The nanobody in this study covers a patch of a transglutaminase-like domain-containing protein from Polarella glacialis, where a loop carrying a proline and several aspartates lies beside strands and a helix. All structures and changes in binding described here are computational predictions, not experimental observations. Residues are numbered sequentially along each chain, without an antibody numbering scheme.

Target sequence: MAKKIAKSQSRPRGPQRSSAPVKAKQRRPSLQASLTMAEEKPLSGIKCPGDIQDMLDKLPYDASYYCRSVKQTLQLKQGHCFAGALLGAHCLTRLGYPPLVVSMLADPSLDDSHAIAVYQKDGLWGSVSKSNYTGVRGRDPVYKSVRELVMSYYNFYCNKEGIKTLVAHSAPINLNKVDRAQEWVYRTDVKNGARKVDKATECWTKKLLPKSFTRSKLTVLKGTTLKGQVLGANKAGLFKTAC

Starting nanobody: QVQLQESGGGLVAAGGSLRLSCAASGNTSSIRITGWYRQAPGKERELVASISGFGHANYADSVKGRFTISRDNAKNTVYLAMASLKPEDTAVYYCAALVPKTWNEAYRPGDEFDYWGQGTQVTVSS

Here is the predicted structure of the unmutated complex.
Amino acid sequence: MAKKIAKSQSRPRGPQRSSAPVKAKQRRPSLQASLTMAEEKPLSGIKCPGDIQDMLDKLPYDASYYCRSVKQTLQLKQGHCFAGALLGAHCLTRLGYPPLVVSMLADPSLDDSHAIAVYQKDGLWGSVSKSNYTGVRGRDPVYKSVRELVMSYYNFYCNKEGIKTLVAHSAPINLNKVDRAQEWVYRTDVKNGARKVDKATECWTKKLLPKSFTRSKLTVLKGTTLKGQVLGANKAGLFKTAC
Amino acid sequence: QVQLQESGGGLVAAGGSLRLSCAASGNTSSIRITGWYRQAPGKERELVASISGFGHANYADSVKGRFTISRDNAKNTVYLAMASLKPEDTAVYYCAALVPKTWNEAYRPGDEFDYWGQGTQVTVSS
Repeated sequence: MAKKIAKSQSRPRGPQRSSAPVKAKQRRPSLQASLTMAEEKPLSGIKCPGDIQDMLDKLPYDASYYCRSVKQTLQLKQGHCFAGALLGAHCLTRLGYPPLVVSMLADPSLDDSHAIAVYQKDGLWGSVSKSNYTGVRGRDPVYKSVRELVMSYYNFYCNKEGIKTLVAHSAPINLNKVDRAQEWVYRTDVKNGARKVDKATECWTKKLLPKSFTRSKLTVLKGTTLKGQVLGANKAGLFKTAC
Repeated sequence: QVQLQESGGGLVAAGGSLRLSCAASGNTSSIRITGWYRQAPGKERELVASISGFGHANYADSVKGRFTISRDNAKNTVYLAMASLKPEDTAVYYCAALVPKTWNEAYRPGDEFDYWGQGTQVTVSS
């Protein structure tokens, strides 16, 4: 049997299992429902969300835009923001949280969008986040709502000109509900192992500002504030390939 | 699938005005940016204006101050208001839509648009 069902906790899984007899009935013989010992090693010391963020901060930035599974990210030892959100969400499941992701949408004529892995502790929202931008990294669980958490990024989510670009966010998306086979974790036989969840995180429903708001009223980040957002950034990670 | 249908082209005297419409149908929620291109005979097509799904507009220098792009989300329609028209504005005008393969990727200058309308002729007489 045994996959975890997301229902009783905010997450879960199906009959691919472990205790399920390991049988060669699959059309995808390379898909493996476990990580190797080498892939597990970087995750073994994680005790709290802060440890996840430390790991993500040290992960070299992947300049590609392939929608990589967690296993692919661990094999490559590099990750961009989406791959980092998936790796973060997977690590959160090891701490007993459901694998939730929130998309943070920028105006596509101005900036790239972002994904964060989110969790609730004692009813308050926090995040882990892989970003070249220092102000777009993880948040401690002190936010009463997903909107409050997302808006904590607003004033520091900017393009190279310092223009603030966030416009919307998604609801929390449980990756195991949109991808019950957990291909977002384990699939390696295609370049885009996480394609199913990538499509599901495309969401525009939670506008940040009222329709009447005009962008001309926003201040632009300048000087050391702007330079601080890219301190230590990998320049190659700003150069992207379409998935 | 996205389908784009232009309308509003025609003949107009120099100094006149026209308003082009681009109606989108099909999977319109996937469109990130709608643009207007033009192509005069013997010339390469050029992007003259674009607008994001959130209303941010960009213009080629040759049309700034004379052309205005706008959108009506309820009608899935993008407009190009063209004023102070010059004979140099004579071209076939095409509506185009960008549907990037990854949801998080911004438009970058030079990116190819994915869907195209059939074009509408604008002729500005001297």

The first candidate carries I33Y in CDR1, where Ile33 rests against the target's Pro108 and Ser109. The mutation is strongly disfavored by the calculation, and no reliable binding pose emerges. An aromatic ring is probably too bulky for this spot against the loop.

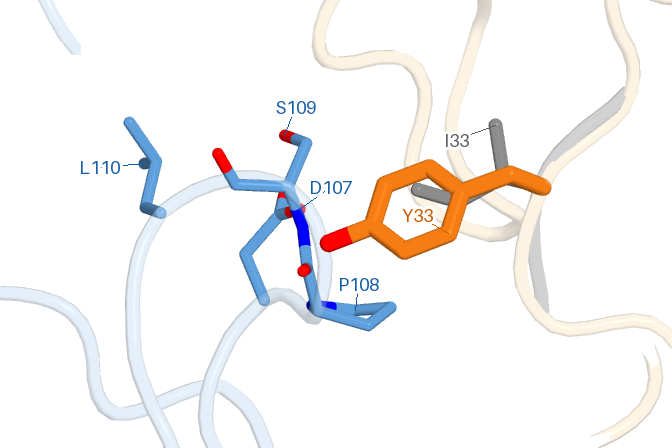
I33Y, overlaid on the earlier pose, near target Pro108 and Ser109, with the old side chain gray, the new one orange and target residues blue. These views use one predicted model apiece and draw its polar contacts as dashes; the text follows the consensus of the predictions, so the two can differ.

P100R replaces a CDR3 proline that makes no lasting contact with the target. It is predicted to stabilize the complex and becomes the current lead. Arg100 forms a salt bridge with the target's Glu202, while the binder's Trp103 exchanges some contacts for packing against Cys81 and Phe82. A long, positive side chain plausibly suits this acidic helical region.

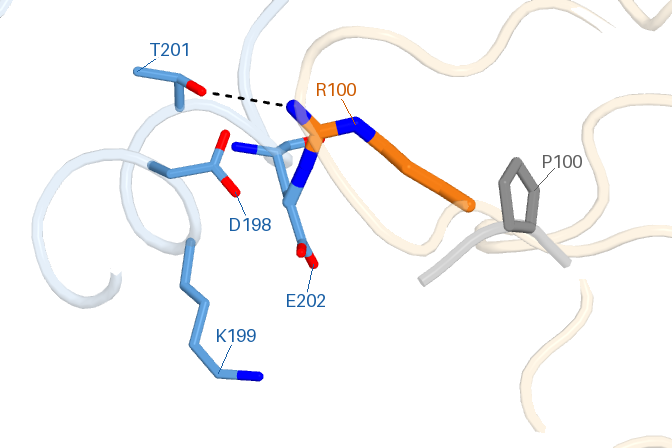
P100R, with the old binder overlaid on the new pose, near target Asp198 and Glu202.

R108Q alters a CDR3 arginine that pairs with the target's Asp112, hydrogen-bonds to Tyr65 and lies against Phe239. This candidate scores below the current lead. The pose shifts, and glutamine only grazes Phe239 and Lys240. Shorter and neutral, it cannot replace the salt bridge, a likely cause of the decline.

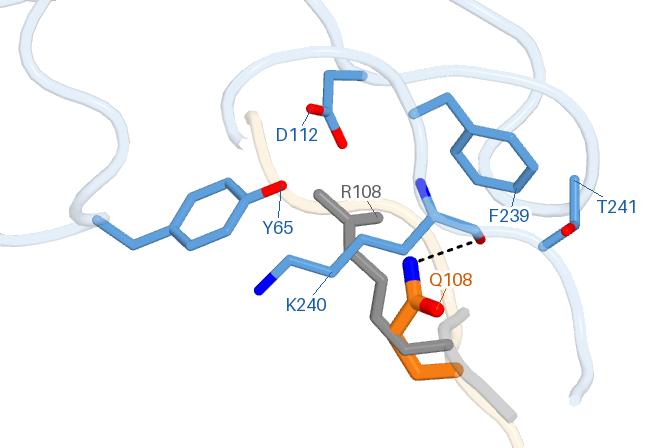
R108Q with target Tyr65, Asp112, Phe239 and Lys240.

In CDR3, E105S changes a glutamate that just brushes the target's Pro108. The mutation is expected to enhance affinity and is kept. Serine makes equally little contact, so contacts do not explain the gain; removing a negative charge near an aspartate-rich loop may help.

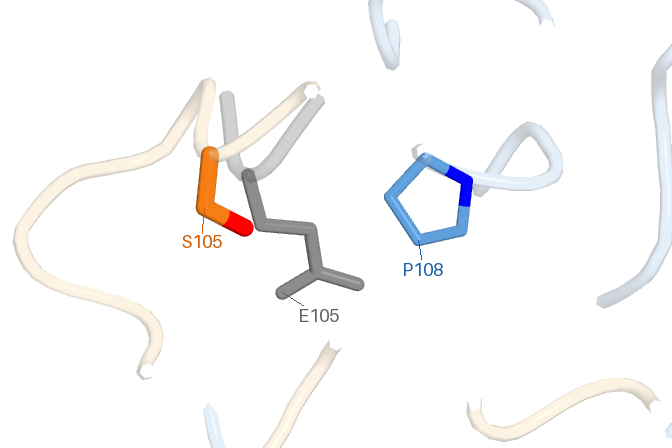
E105S beside target Pro108.

The CDR2 mutation H56Y replaces a histidine that lies against the target's Asp107 and Leu110 and hydrogen-bonds to Ser109. The candidate scores level with the current lead and is not adopted. Tyrosine reaches the target's Arg215 but gives up the hydrogen bond and the Asp107 contact, perhaps an even trade.

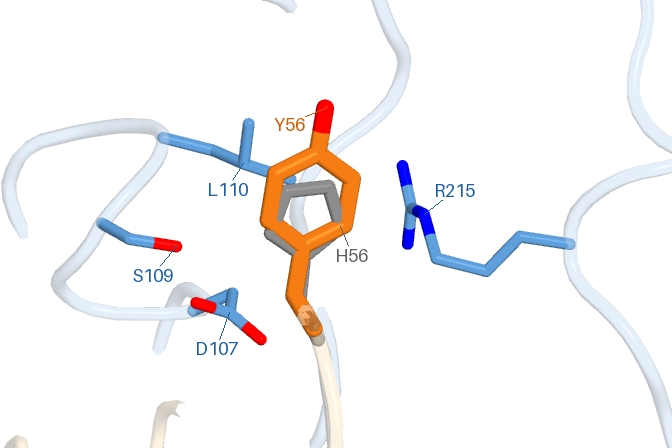
H56Y with target Asp107, Ser109, Leu110 and Arg215.

S30H, I33G and S52V are tested together. Ser30 has no steady partner, Ile33 meets the target's Pro108 and Ser109, and Ser52 touches Pro108 and hydrogen-bonds to Asp107. By the model, this candidate is far less likely to bind, and it has no dependable pose. Glycine removes a packing side chain and valine a hydroxyl, but their effects cannot be separated from each other or from S30H.

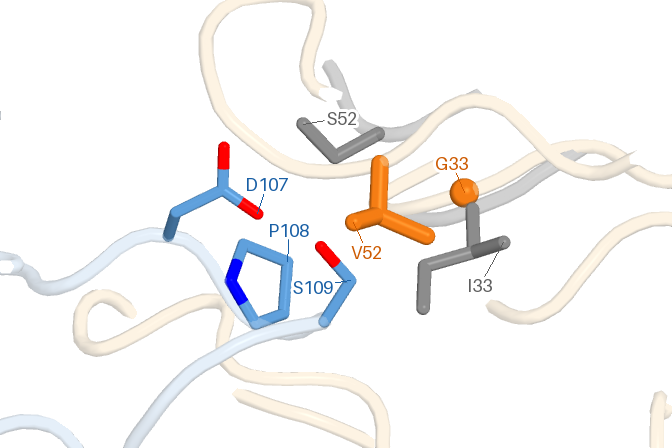
S52V and I33G, overlaid on the earlier pose, near target Asp107, Pro108 and Ser109.

Another candidate combines G53L, H56Y and N58K in CDR2. Gly53 makes no regular contact, His56 sits on the target loop as before, and Asn58 skims its Ser109. The calculation favors the combination, which becomes the current lead. Leu53 packs against the target's Pro108 and Trp204, Tyr56 spans the loop and Arg215, and Lys58 hydrogen-bonds to the Ser109 backbone. Since H56Y alone made no predicted difference, the gain probably involves one or both of its companions.

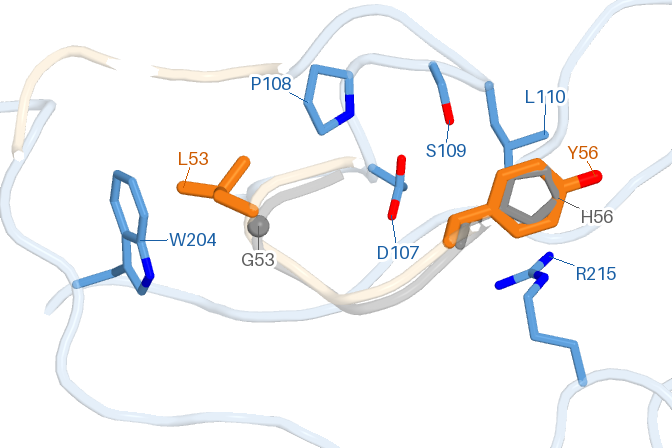
H56Y and G53L with target Pro108, Leu110, Trp204 and Arg215.

Y56K, Y107W and P109D follow. The binder's Tyr56 covers the loop and Arg215, its Tyr107 shares a backbone hydrogen bond with the target's Pro108, and its Pro109 touches Thr241 and Ala242. Predicted affinity is essentially unchanged, and the current lead stays. Lys56 loses Ser109 and Arg215, Trp107 keeps the backbone bond, and Asp109 forms a salt bridge with the target's Lys240. Gains and losses may cancel.

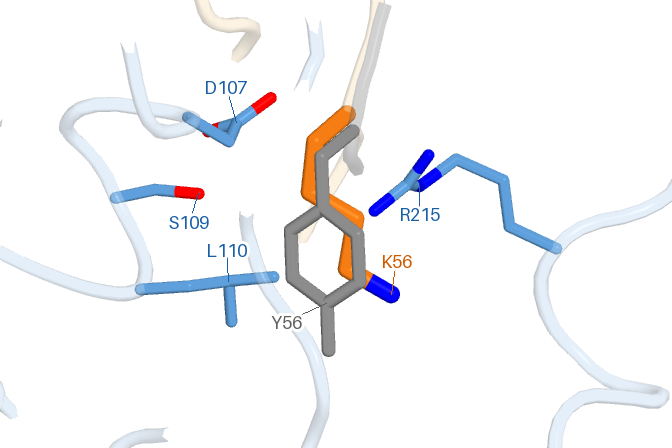
Y56K with target Asp107, Ser109, Leu110 and Arg215.

F54L is paired with A106M. In CDR2, Phe54 nestles among the target's Pro108, Val167, Ala168 and Trp204; in CDR3, Ala106 touches Pro108 and Phe239. The pair is predicted to destabilize the complex severely, leaving no trustworthy pose. Losing the ring's broad hydrophobic face, crowding the alanine's site, or both could be responsible.

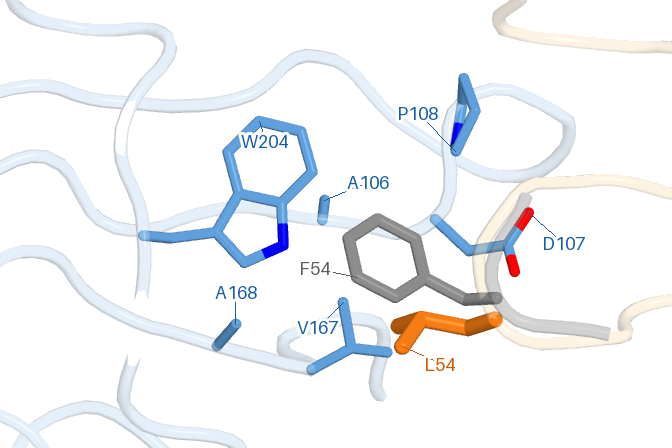
F54L, overlaid on the earlier pose, near target Pro108, Val167, Ala168 and Trp204.

A106N changes that same alanine, between the target's Pro108 and Phe239, on its own. It is expected to reduce affinity. Asparagine gains a hydrogen bond to the backbone of the target's Asp111 but loses Phe239, and the binder's Arg100 loses a hydrogen bond to Thr201. The site seems to prefer a small side chain.

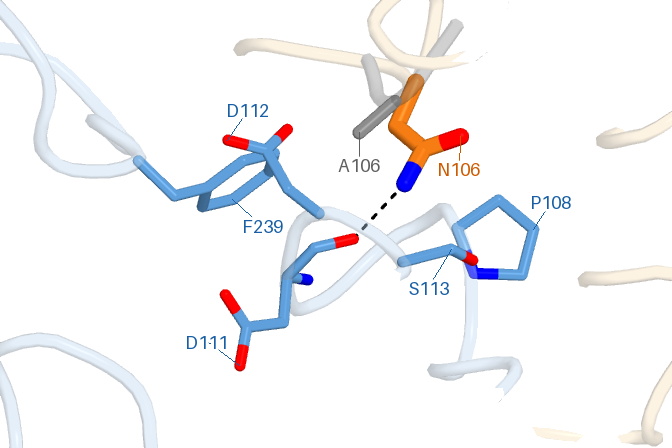
A106N with target Pro108, Asp111 and Phe239.

K58Y and D111T replace the binder's Lys58, bonded to the target's Ser109 backbone, and its Asp111, a CDR3 residue with no stable contact. This candidate scores above the current lead and succeeds it. Neither new residue holds the target steadily, but the pose shifts: Ala106 gains the target's Asp112 and Phe54 leaves Trp204. These contacts offer no clear explanation, although the lysine's hydrogen bond appears dispensable.

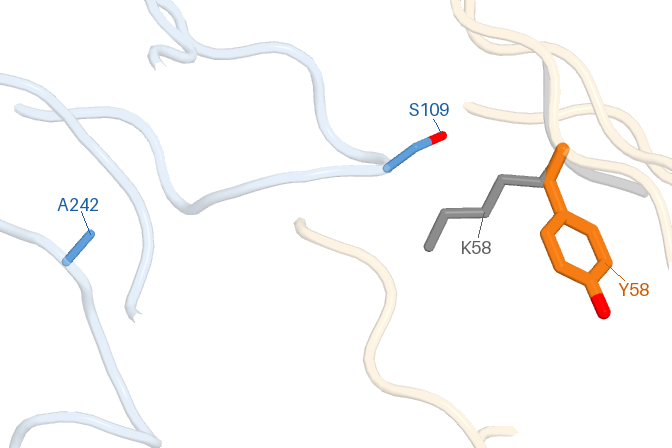
K58Y with target Ser109 and Ala242.

I33V, T102A and S105A each trim a side chain. Ile33 contacts the target's Pro108 and Ser109, Thr102 rests on Cys67, and Ser105 lightly touches Pro108. The calculation heavily disfavors the set. In a shifted pose, Val33 loses Ser109, Ala102 scarcely reaches Cys67, and Ala105 meets the target's Tyr65, which the binder's Asn104 leaves. Looser packing is a plausible cause, though no single mutation can be blamed.

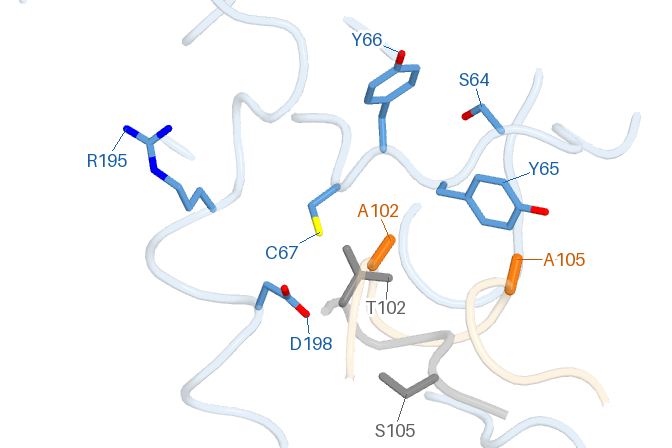
T102A and S105A near target Tyr65 and Cys67.

T102Q and N104D change the CDR3 residues that lie against the target's Cys67 and Tyr65, respectively. The model rates this candidate less likely to bind. The pose moves and both contacts disappear: Gln102 hydrogen-bonds to the target's Asn192, while Asp104 is only loosely in touch with Asp112 and Ser113. Lost packing and repulsion between aspartates may each contribute.

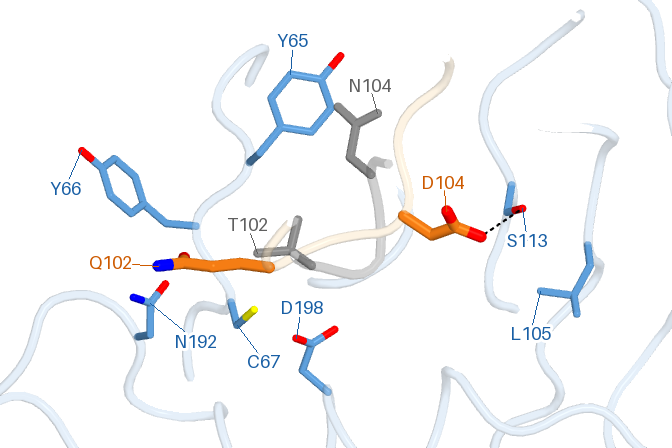
T102Q and N104D with target Tyr65, Cys67, Ser113 and Asn192.

A106H replaces the alanine that now touches the target's Pro108 and Asp112. It is predicted to destabilize the complex. The pose shifts and histidine settles against the target's Tyr65 instead, again suggesting little room for anything larger than alanine.

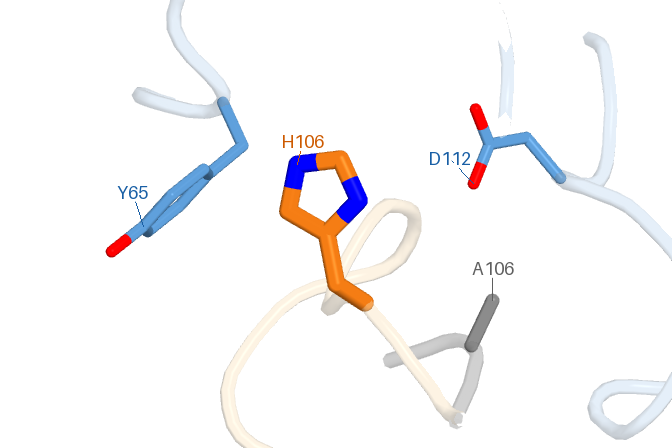
A106H, with the old binder overlaid on the new pose, near target Tyr65 and Asp112.

The best design overall carries G53L, H56Y, N58Y, P100R, E105S and D111T. It scores far above the starting nanobody, and its interface is predicted with confidence.

Final nanobody: QVQLQESGGGLVAAGGSLRLSCAASGNTSSIRITGWYRQAPGKERELVASISLFGYAYYADSVKGRFTISRDNAKNTVYLAMASLKPEDTAVYYCAALVRKTWNSAYRPGTEFDYWGQGTQVTVSS

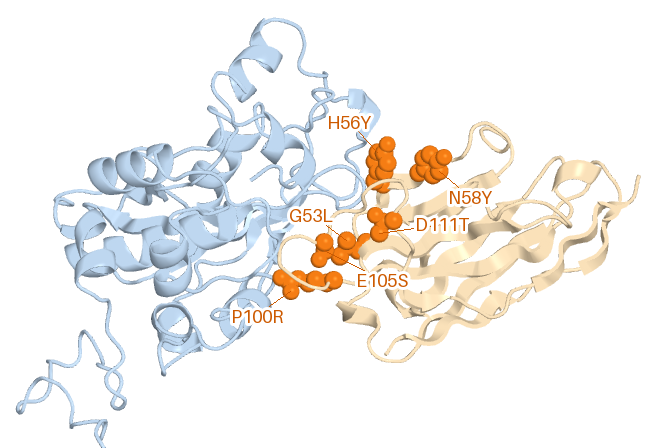
The final complex, with the target pale blue, the binder pale orange and side chains that differ from the start as orange spheres.

The predictions favor a binder that closely surrounds the target's loop around Pro108. Ile33 and Leu53 supply aliphatic packing, Ser52 a small hydrogen-bonding partner for Asp107, and Phe54 an aromatic face that extends to Val167 and Ala168. Position 106 appears to need a residue as small as alanine, whereas position 56 is more tolerant.

They also favor positive charge opposite the target's acids: Arg100 against Asp198 and Glu202, and Arg108 against Asp112. Between these arginines, Thr102, Trp103 and Asn104 pack against the target's Cys67, His80 to Phe82, and Tyr65, respectively, and position 105 does better with serine than glutamate. By the model, the changes to avoid are enlarging Ala106, neutralizing Arg108 and putting tyrosine at position 33. Shrinking Ile33 or replacing Ser52, Phe54, Thr102 or Asn104 also looks risky, though those mutations are tested only in combination.